Nanobody design against a conserved phage C-terminal domain-containing protein

The target is a conserved phage C-terminal domain-containing protein from Adlercreutzia equolifaciens.

Target sequence, possibly a single domain: QEQETRPAEPPEPSVFDVAEPSDEDVRRVVSCINRVARKRLSADTPSVREPIAIRLAQGRTVDELCSVATCKARQWAGWEQAKARLVPKTLFGRKFDEYLADAEEGGGSDAEDERYSGAW

Starting nanobody, numbered sequentially along the chain: QVQLVESGGGSVQAGGSLRLSCAASGYTFSEGSVGWFRQAPGKEREGVAALVWELGYTYYADSVKGRFTVSLDNAKNTVYLQMNSLKPEDTALYYCAAPSPGRRLSIFREYFDYWGQGTQVTVSA

In silico complex, binder last:
Amino acid sequence: QEQETRPAEPPEPSVFDVAEPSDEDVRRVVSCINRVARKRLSADTPSVREPIAIRLAQGRTVDELCSVATCKARQWAGWEQAKARLVPKTLFGRKFDEYLADAEEGGGSDAEDERYSGAW
Amino acid sequence: QVQLVESGGGSVQAGGSLRLSCAASGYTFSEGSVGWFRQAPGKEREGVAALVWELGYTYYADSVKGRFTVSLDNAKNTVYLQMNSLKPEDTALYYCAAPSPGRRLSIFREYFDYWGQGTQVTVSA
């Protein structure tokens, strides 16, 4: 006799439980960062590779990571420290969830909200 | 020769705390990553926490987030796992581990070649 069981959704799998992402995917993210931030990072540098690999292992896509980099390169345009901060450690580190949310909202909605809010 | 030695395990009631230590010789924790893993009887070994000091990066399994904290005492070359709000399901043999030099900043299980012998943590209801 067969029994249906399971609760709703389990938590996301731990990065410890999934295979390391492909080198090709890591290189695609590095290529994107180099293009949008005008850098020459290498996918062979551990401090470049590992932040990218961890987010991909958590189920993020190359396109999502590239969207974060693109969004921040635009938002931080003209800021003198932007070049030093447009690196995987910063982009995909502690504030990654915030940065991804910004990128998904088009990156400009806060400016529009600020303009509207300031009228009041 | 890399050697990792865990200590600090023991028995504690649910809700209690323990601090595990991992001391290393032949490996410098500030120059490579370190992971804490655990294995309960009849279960596969699972990753618990990782520290990549060079990157300022920590990672925790969802089951321990907010309760466990990994840290490094650089002067003693010793990594700690502070375990708070312990639950019976945290009962396991706890290992510290380090990756091979070729993947020194990796936190992926398959690159962890150096392992301690483990320290037992038992949490009673």

All structures and binding outcomes here are computed predictions, not measurements.

The first candidate makes the mutation Y57F in CDR2, and predicted binding is improved. Y57 rests against target I54, whereas F57, in a shifted pose, also reaches target P51 and G93. Removing the hydroxyl probably suits this largely nonpolar patch. The candidate becomes the running best.

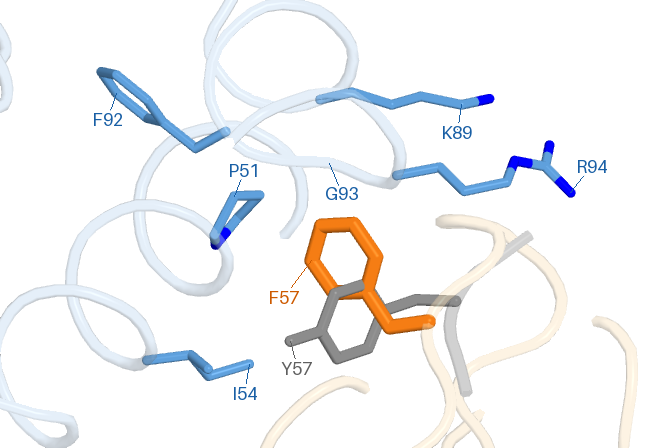
Y57F beside target P51, I54 and G93, with the old side chain gray, the new one orange and target residues blue. The close-ups each come from a single predicted structure, whose polar contacts are dashed; the text counts only contacts that most of the models share.

With L105F in CDR3, predicted binding is reduced. L105 lies against target P46, S47 and E50, but F105 keeps only E50. The pose moves, and binder R103 loses its salt bridges to target E20 and E50, suggesting that the ring is too bulky here. L105 stays.

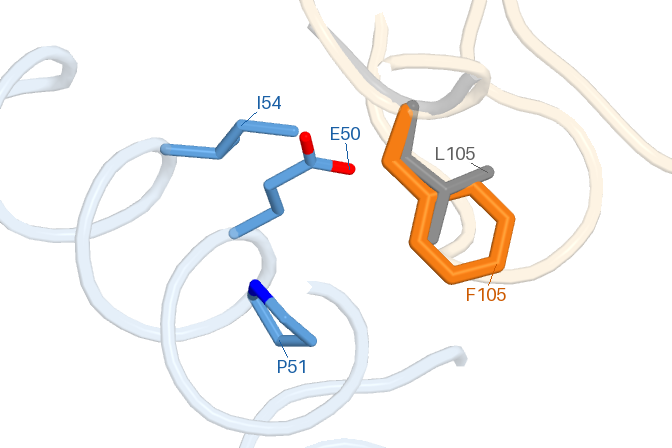
L105F near target E50, P51 and I54, with the old binder overlaid on the new pose.

Combining G32N, E54S and R104P reduces predicted binding. Position 32 in CDR1 has no stable target contact either way. S54 loses the backbone hydrogen bond that E54 makes to target K89 and only grazes target R94, while P104 gains contact with target E50. The binder shifts, and its R103 no longer pairs with target E20. The individual effects cannot be separated here, and the candidate is dropped.

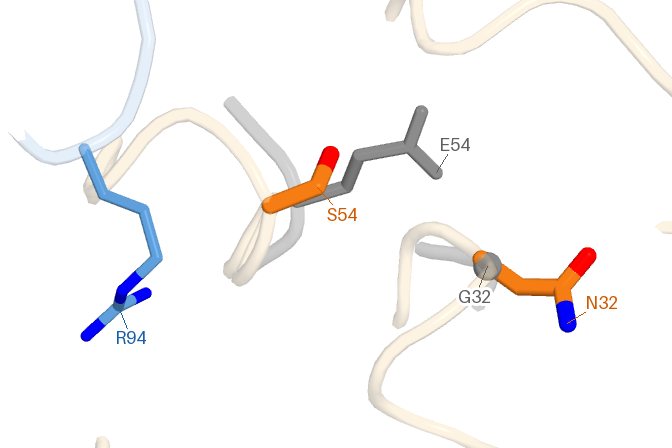
E54S and G32N with target R94, the old binder overlaid on the new pose.

R104P, I107V and Y111H together improve predicted binding. Unlike R104, which has no lasting contact, P104 sits against target P46. V107 preserves the contacts with target V15 and I54, and H111 preserves the hydrogen bond to target E20, although binder R109 loses its salt bridge to target D17. Proline may help by stiffening CDR3 and adding a nonpolar contact, but its share is not isolated. All three mutations enter the running best.

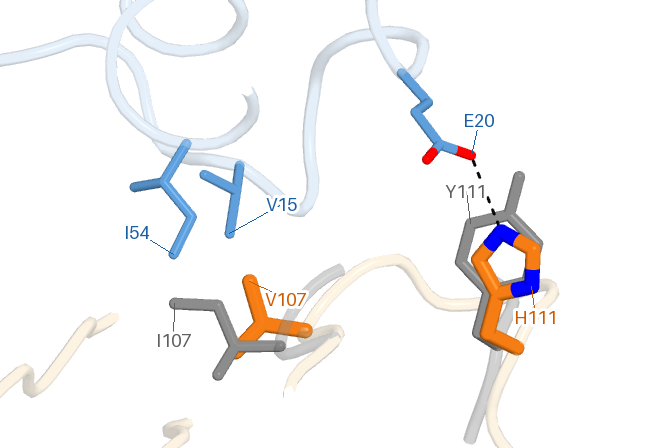
I107V and Y111H with target V15, E20 and I54.

For L55Q, T58Q and F108L, predicted binding is greatly reduced. In a shifted pose, Q55 trades the leucine's contacts with target P51 and K89 for hydrogen bonds to target R55 and F92. Position 58 has no steady partner before or after. F108 spans target E20, P21, A53 and A57, while L108 reaches only V18 and E20. The new polar contacts apparently fail to make up for the lost packing, and the running best stands.

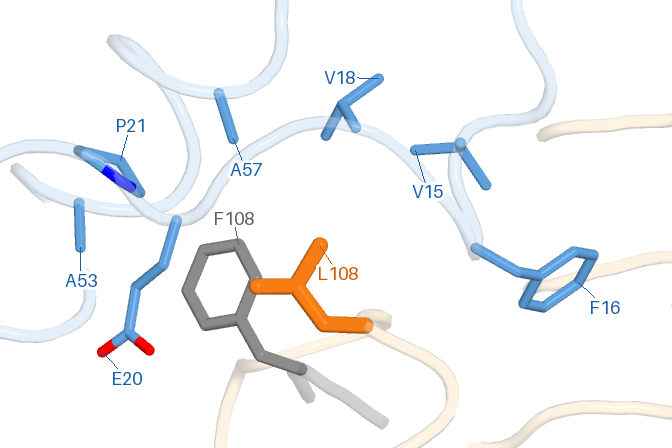
F108L among target V18, E20, P21, A53 and A57.

E54S alone reduces predicted binding. The backbone hydrogen bond to target K89 disappears, leaving S54 just brushing target K89 and R94, and binder L105 comes away from target S47. Serine has the same backbone groups as glutamate, so the cause may be a change in how the loop sits in this design. The running best keeps E54.

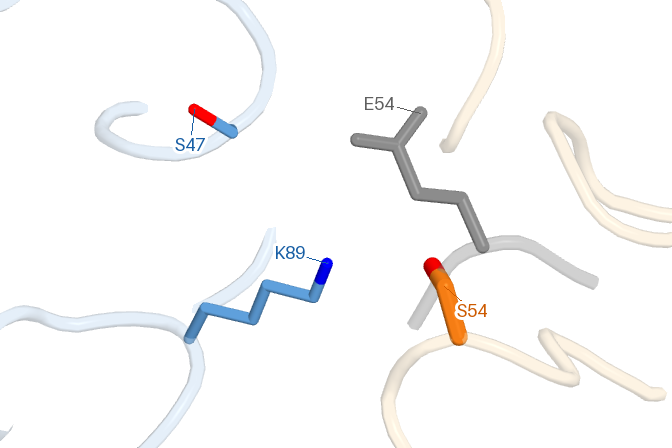
E54S beside target S47 and K89.

The candidate with L55F, E110Q and H111F shows sharply reduced predicted binding. It cannot be placed reliably on the target, so its contacts are unknown. E110Q removes a negative charge near target E20, which in principle eases repulsion. However, F111 cannot make the histidine's hydrogen bond to that residue, and F55 may crowd the leucine's site at target P51 and K89. None is kept.

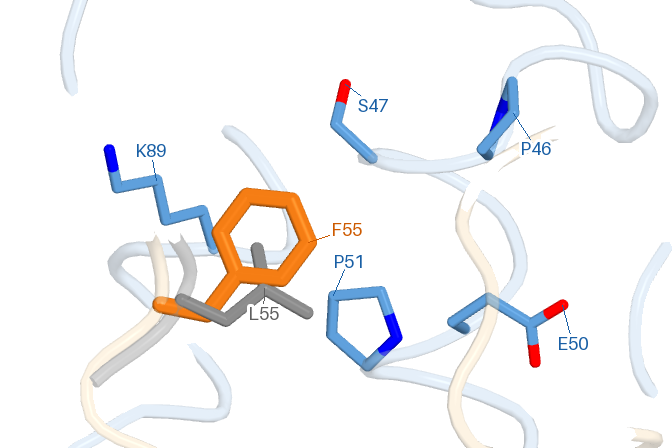
L55F overlaid on the earlier pose, near target S47, P51 and K89.

S100G leaves predicted binding essentially unchanged. Neither residue at this CDR3 position holds a target contact. The pose shifts and binder R109 regains its salt bridge to target D17, with no evident net benefit, so S100 remains.

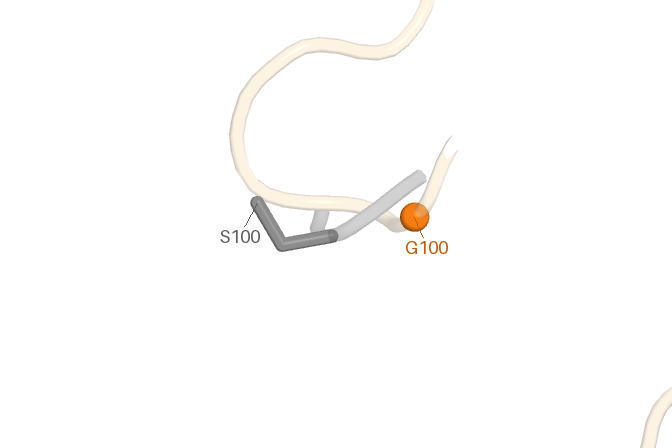
S100G, with no target residue near enough to draw.

Mutating CDR3 with R103P, L105M, V107Q and F108P greatly reduces predicted binding. No dependable model of the complex emerges. The mutations remove the arginine that pairs with target E20 and E50 and the ring that covers target P21, A53 and A57. They also put a polar group where valine meets target V15 and I54, and the added prolines may distort the loop. Any of these could contribute, and the candidate is set aside.

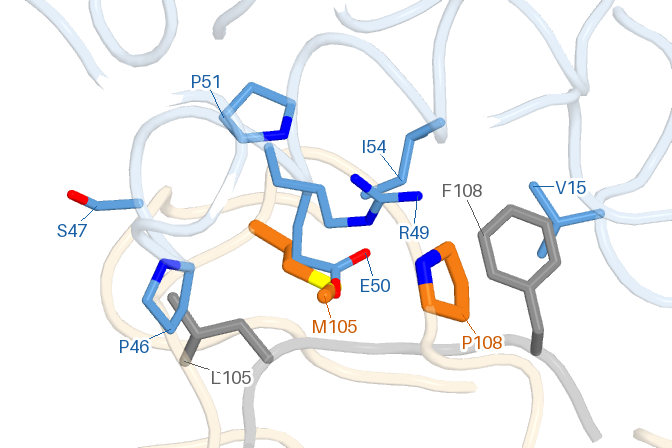
F108P and L105M overlaid on the earlier pose, with target V15, P46, E50 and I54.

When G32N is made by itself, predicted binding is reduced. Neither residue engages the target directly, but contacts rearrange elsewhere: binder F57 loses target P51 and G93, binder Y59 loses target I54, and binder F37 and R109 gain target F16. Glycine's small size or flexibility may help position the neighboring loops. G32 is retained.

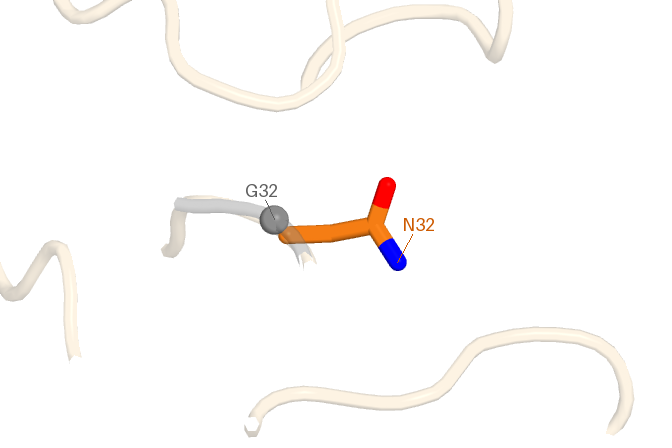
G32N, with the old binder overlaid on the new pose and no target residue in range.

After L55G in CDR2, predicted binding is severely reduced. L55 nestles against target P51 and K89, and the glycine version has no reliable position on the target. Glycine both removes that nonpolar surface and loosens the backbone, so the leucine probably anchors this loop. L55 stays in the running best.

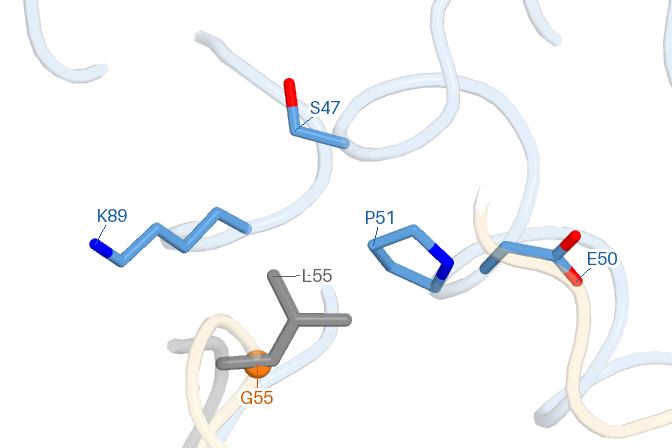
L55G overlaid on the earlier pose, beside target S47, E50, P51 and K89.

E54D, R103K and V107L give a large reduction in predicted binding, although each is chemically conservative. D54 forms a salt bridge with target K89, but K103 holds neither of the arginine's bridges to target E20 and E50. L107 keeps target V15 and loses I54 as the pose moves. Lysine may lack the reach and broad hydrogen-bonding group needed at 103, though this is not tested alone. The running best is kept.

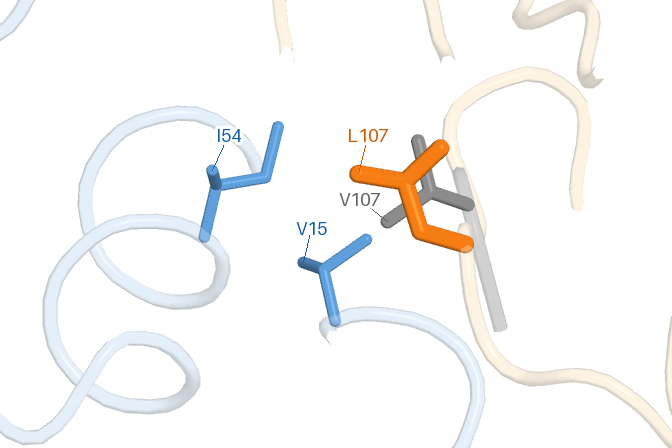
V107L with target V15 and I54.

With E54S, Y59L, G102S and D113R, predicted binding is improved. Here S54 retains the backbone hydrogen bond to target K89, so the effect of serine seems to depend on the surrounding sequence. L59 keeps the tyrosine's contact with target I54 but gives up V15 and F16, and binder positions 102 and 113 have no stable partner before or after. The contacts do not explain the gain, and no single mutation can be credited. All four pass into the running best.

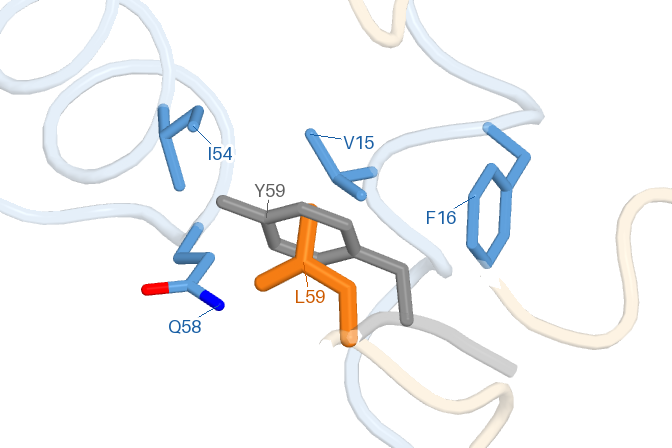
Y59L near target V15, F16, I54 and Q58.

G56I, P104R and S106D together reduce predicted binding steeply. Beforehand, G56 skims target R94, P104 rests on target P46 and S106 lightly touches target E50; afterwards, the complex is too uncertain to assign contacts. Bulk at 56, loss of the proline, or repulsion between D106 and target E50 could each play a part. None is carried forward.

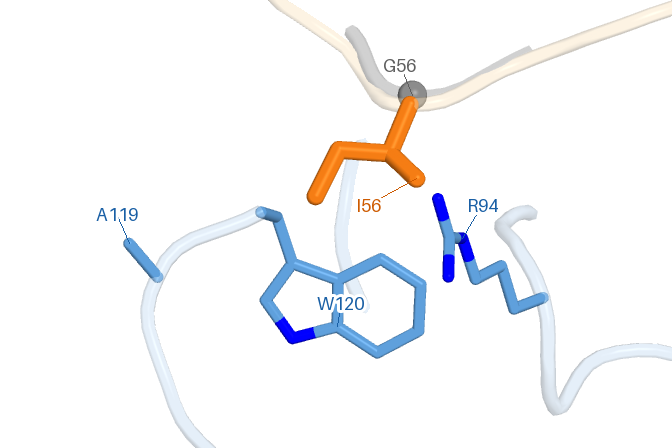
G56I overlaid on the earlier pose, near target R94, A119 and W120.

The single mutation S106Q leaves predicted binding much reduced. Serine makes only glancing contact with target E50, yet the glutamine version cannot be positioned with confidence. Glutamine is neutral, so limited room or a disturbed CDR3 shape is a likelier cause than charge, and could apply to aspartate too. S106 remains.

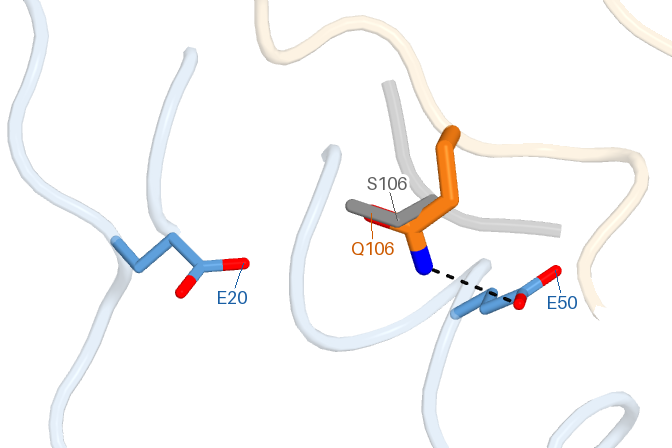
S106Q with target E20 and E50.

For F57W, predicted binding is about the same. W57 keeps target P51, I54 and G93 and adds F92, and a few contacts appear elsewhere, including a backbone hydrogen bond from binder G47 to target D17. The patch seems to accept a larger ring without rewarding it, and the running best keeps F57.

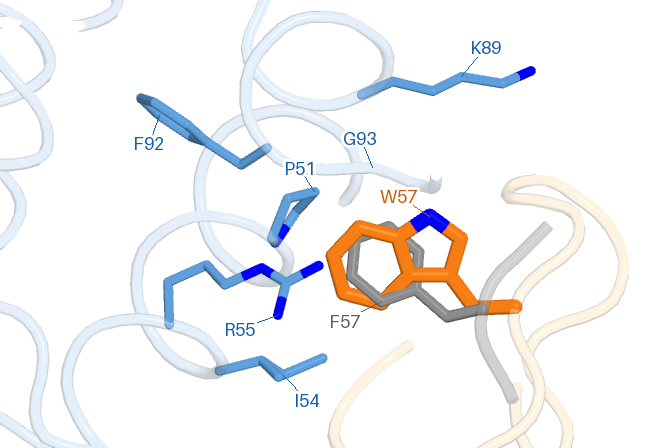
F57W among target P51, I54, F92 and G93.

S54D leaves predicted binding practically unchanged. Both residues make the backbone hydrogen bond to target K89, and binder V107 regains target V15. In this setting the backbone contact appears to matter more than a negative charge on the side chain. S54 is retained.

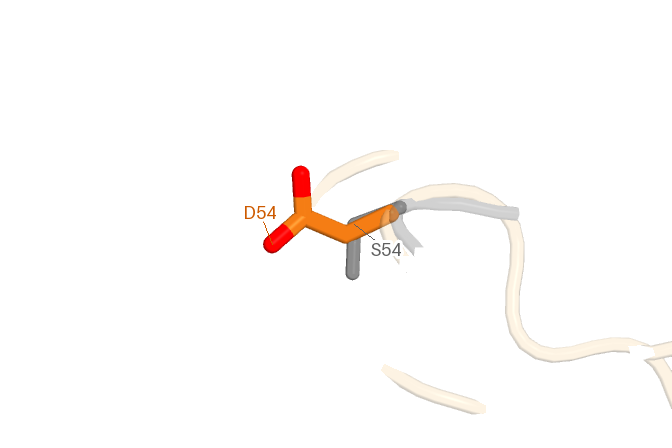
S54D, with no target residue close enough to be shown.

The overall best design carries E54S, Y57F, Y59L, G102S, R104P, I107V, Y111H and D113R. Its predicted binding is greatly improved over the starting nanobody, and its interface is modelled with confidence.

Final sequence: QVQLVESGGGSVQAGGSLRLSCAASGYTFSEGSVGWFRQAPGKEREGVAALVWSLGFTLYADSVKGRFTVSLDNAKNTVYLQMNSLKPEDTALYYCAAPSPSRPLSVFREHFRYWGQGTQVTVSA

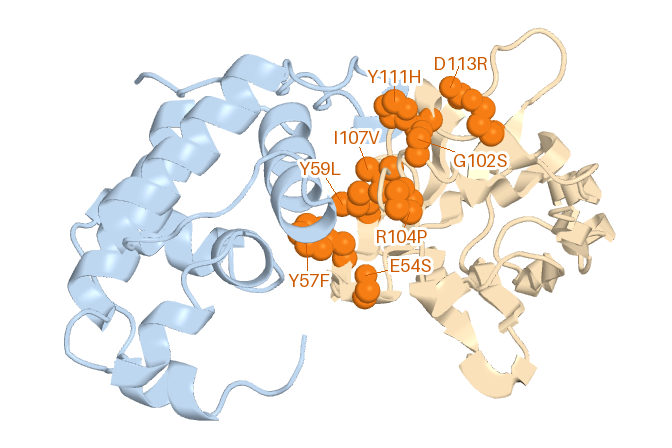
The whole final complex, with the target pale blue, the binder pale orange and side chains that differ from the start as orange spheres.

Against this target, the predictions favor nonpolar packing from CDR2 and CDR3 along the helical stretch from target P46 to A57. In CDR2, that means leucine at 55 against target P51 and K89, and phenylalanine or tryptophan at 57 over target P51, I54 and G93. Leucine is sufficient at 59, and the side chain at 54 can vary as long as the backbone hydrogen bond to target K89 survives. In CDR3, the favored arrangement has P104 and L105 on target P46, V107 on target I54, and the ring of F108 across target V15, P21, A53 and A57.

The target's acidic residues are best matched, in these models, by binder R103 bridging E20 and E50, binder H111 hydrogen bonding to E20, and binder R109 pairing with D17, though this last contact appears dispensable. The preferences at binder positions 59, 103, 104, 107, 108 and 111 come from combined mutations and are less certain.

The predictions disfavor glycine at 55, phenylalanine at 105, and enlarging S106 or G32, even though those two make little or no target contact. They also argue against trading established packing or the R103 salt bridges for new polar contacts elsewhere.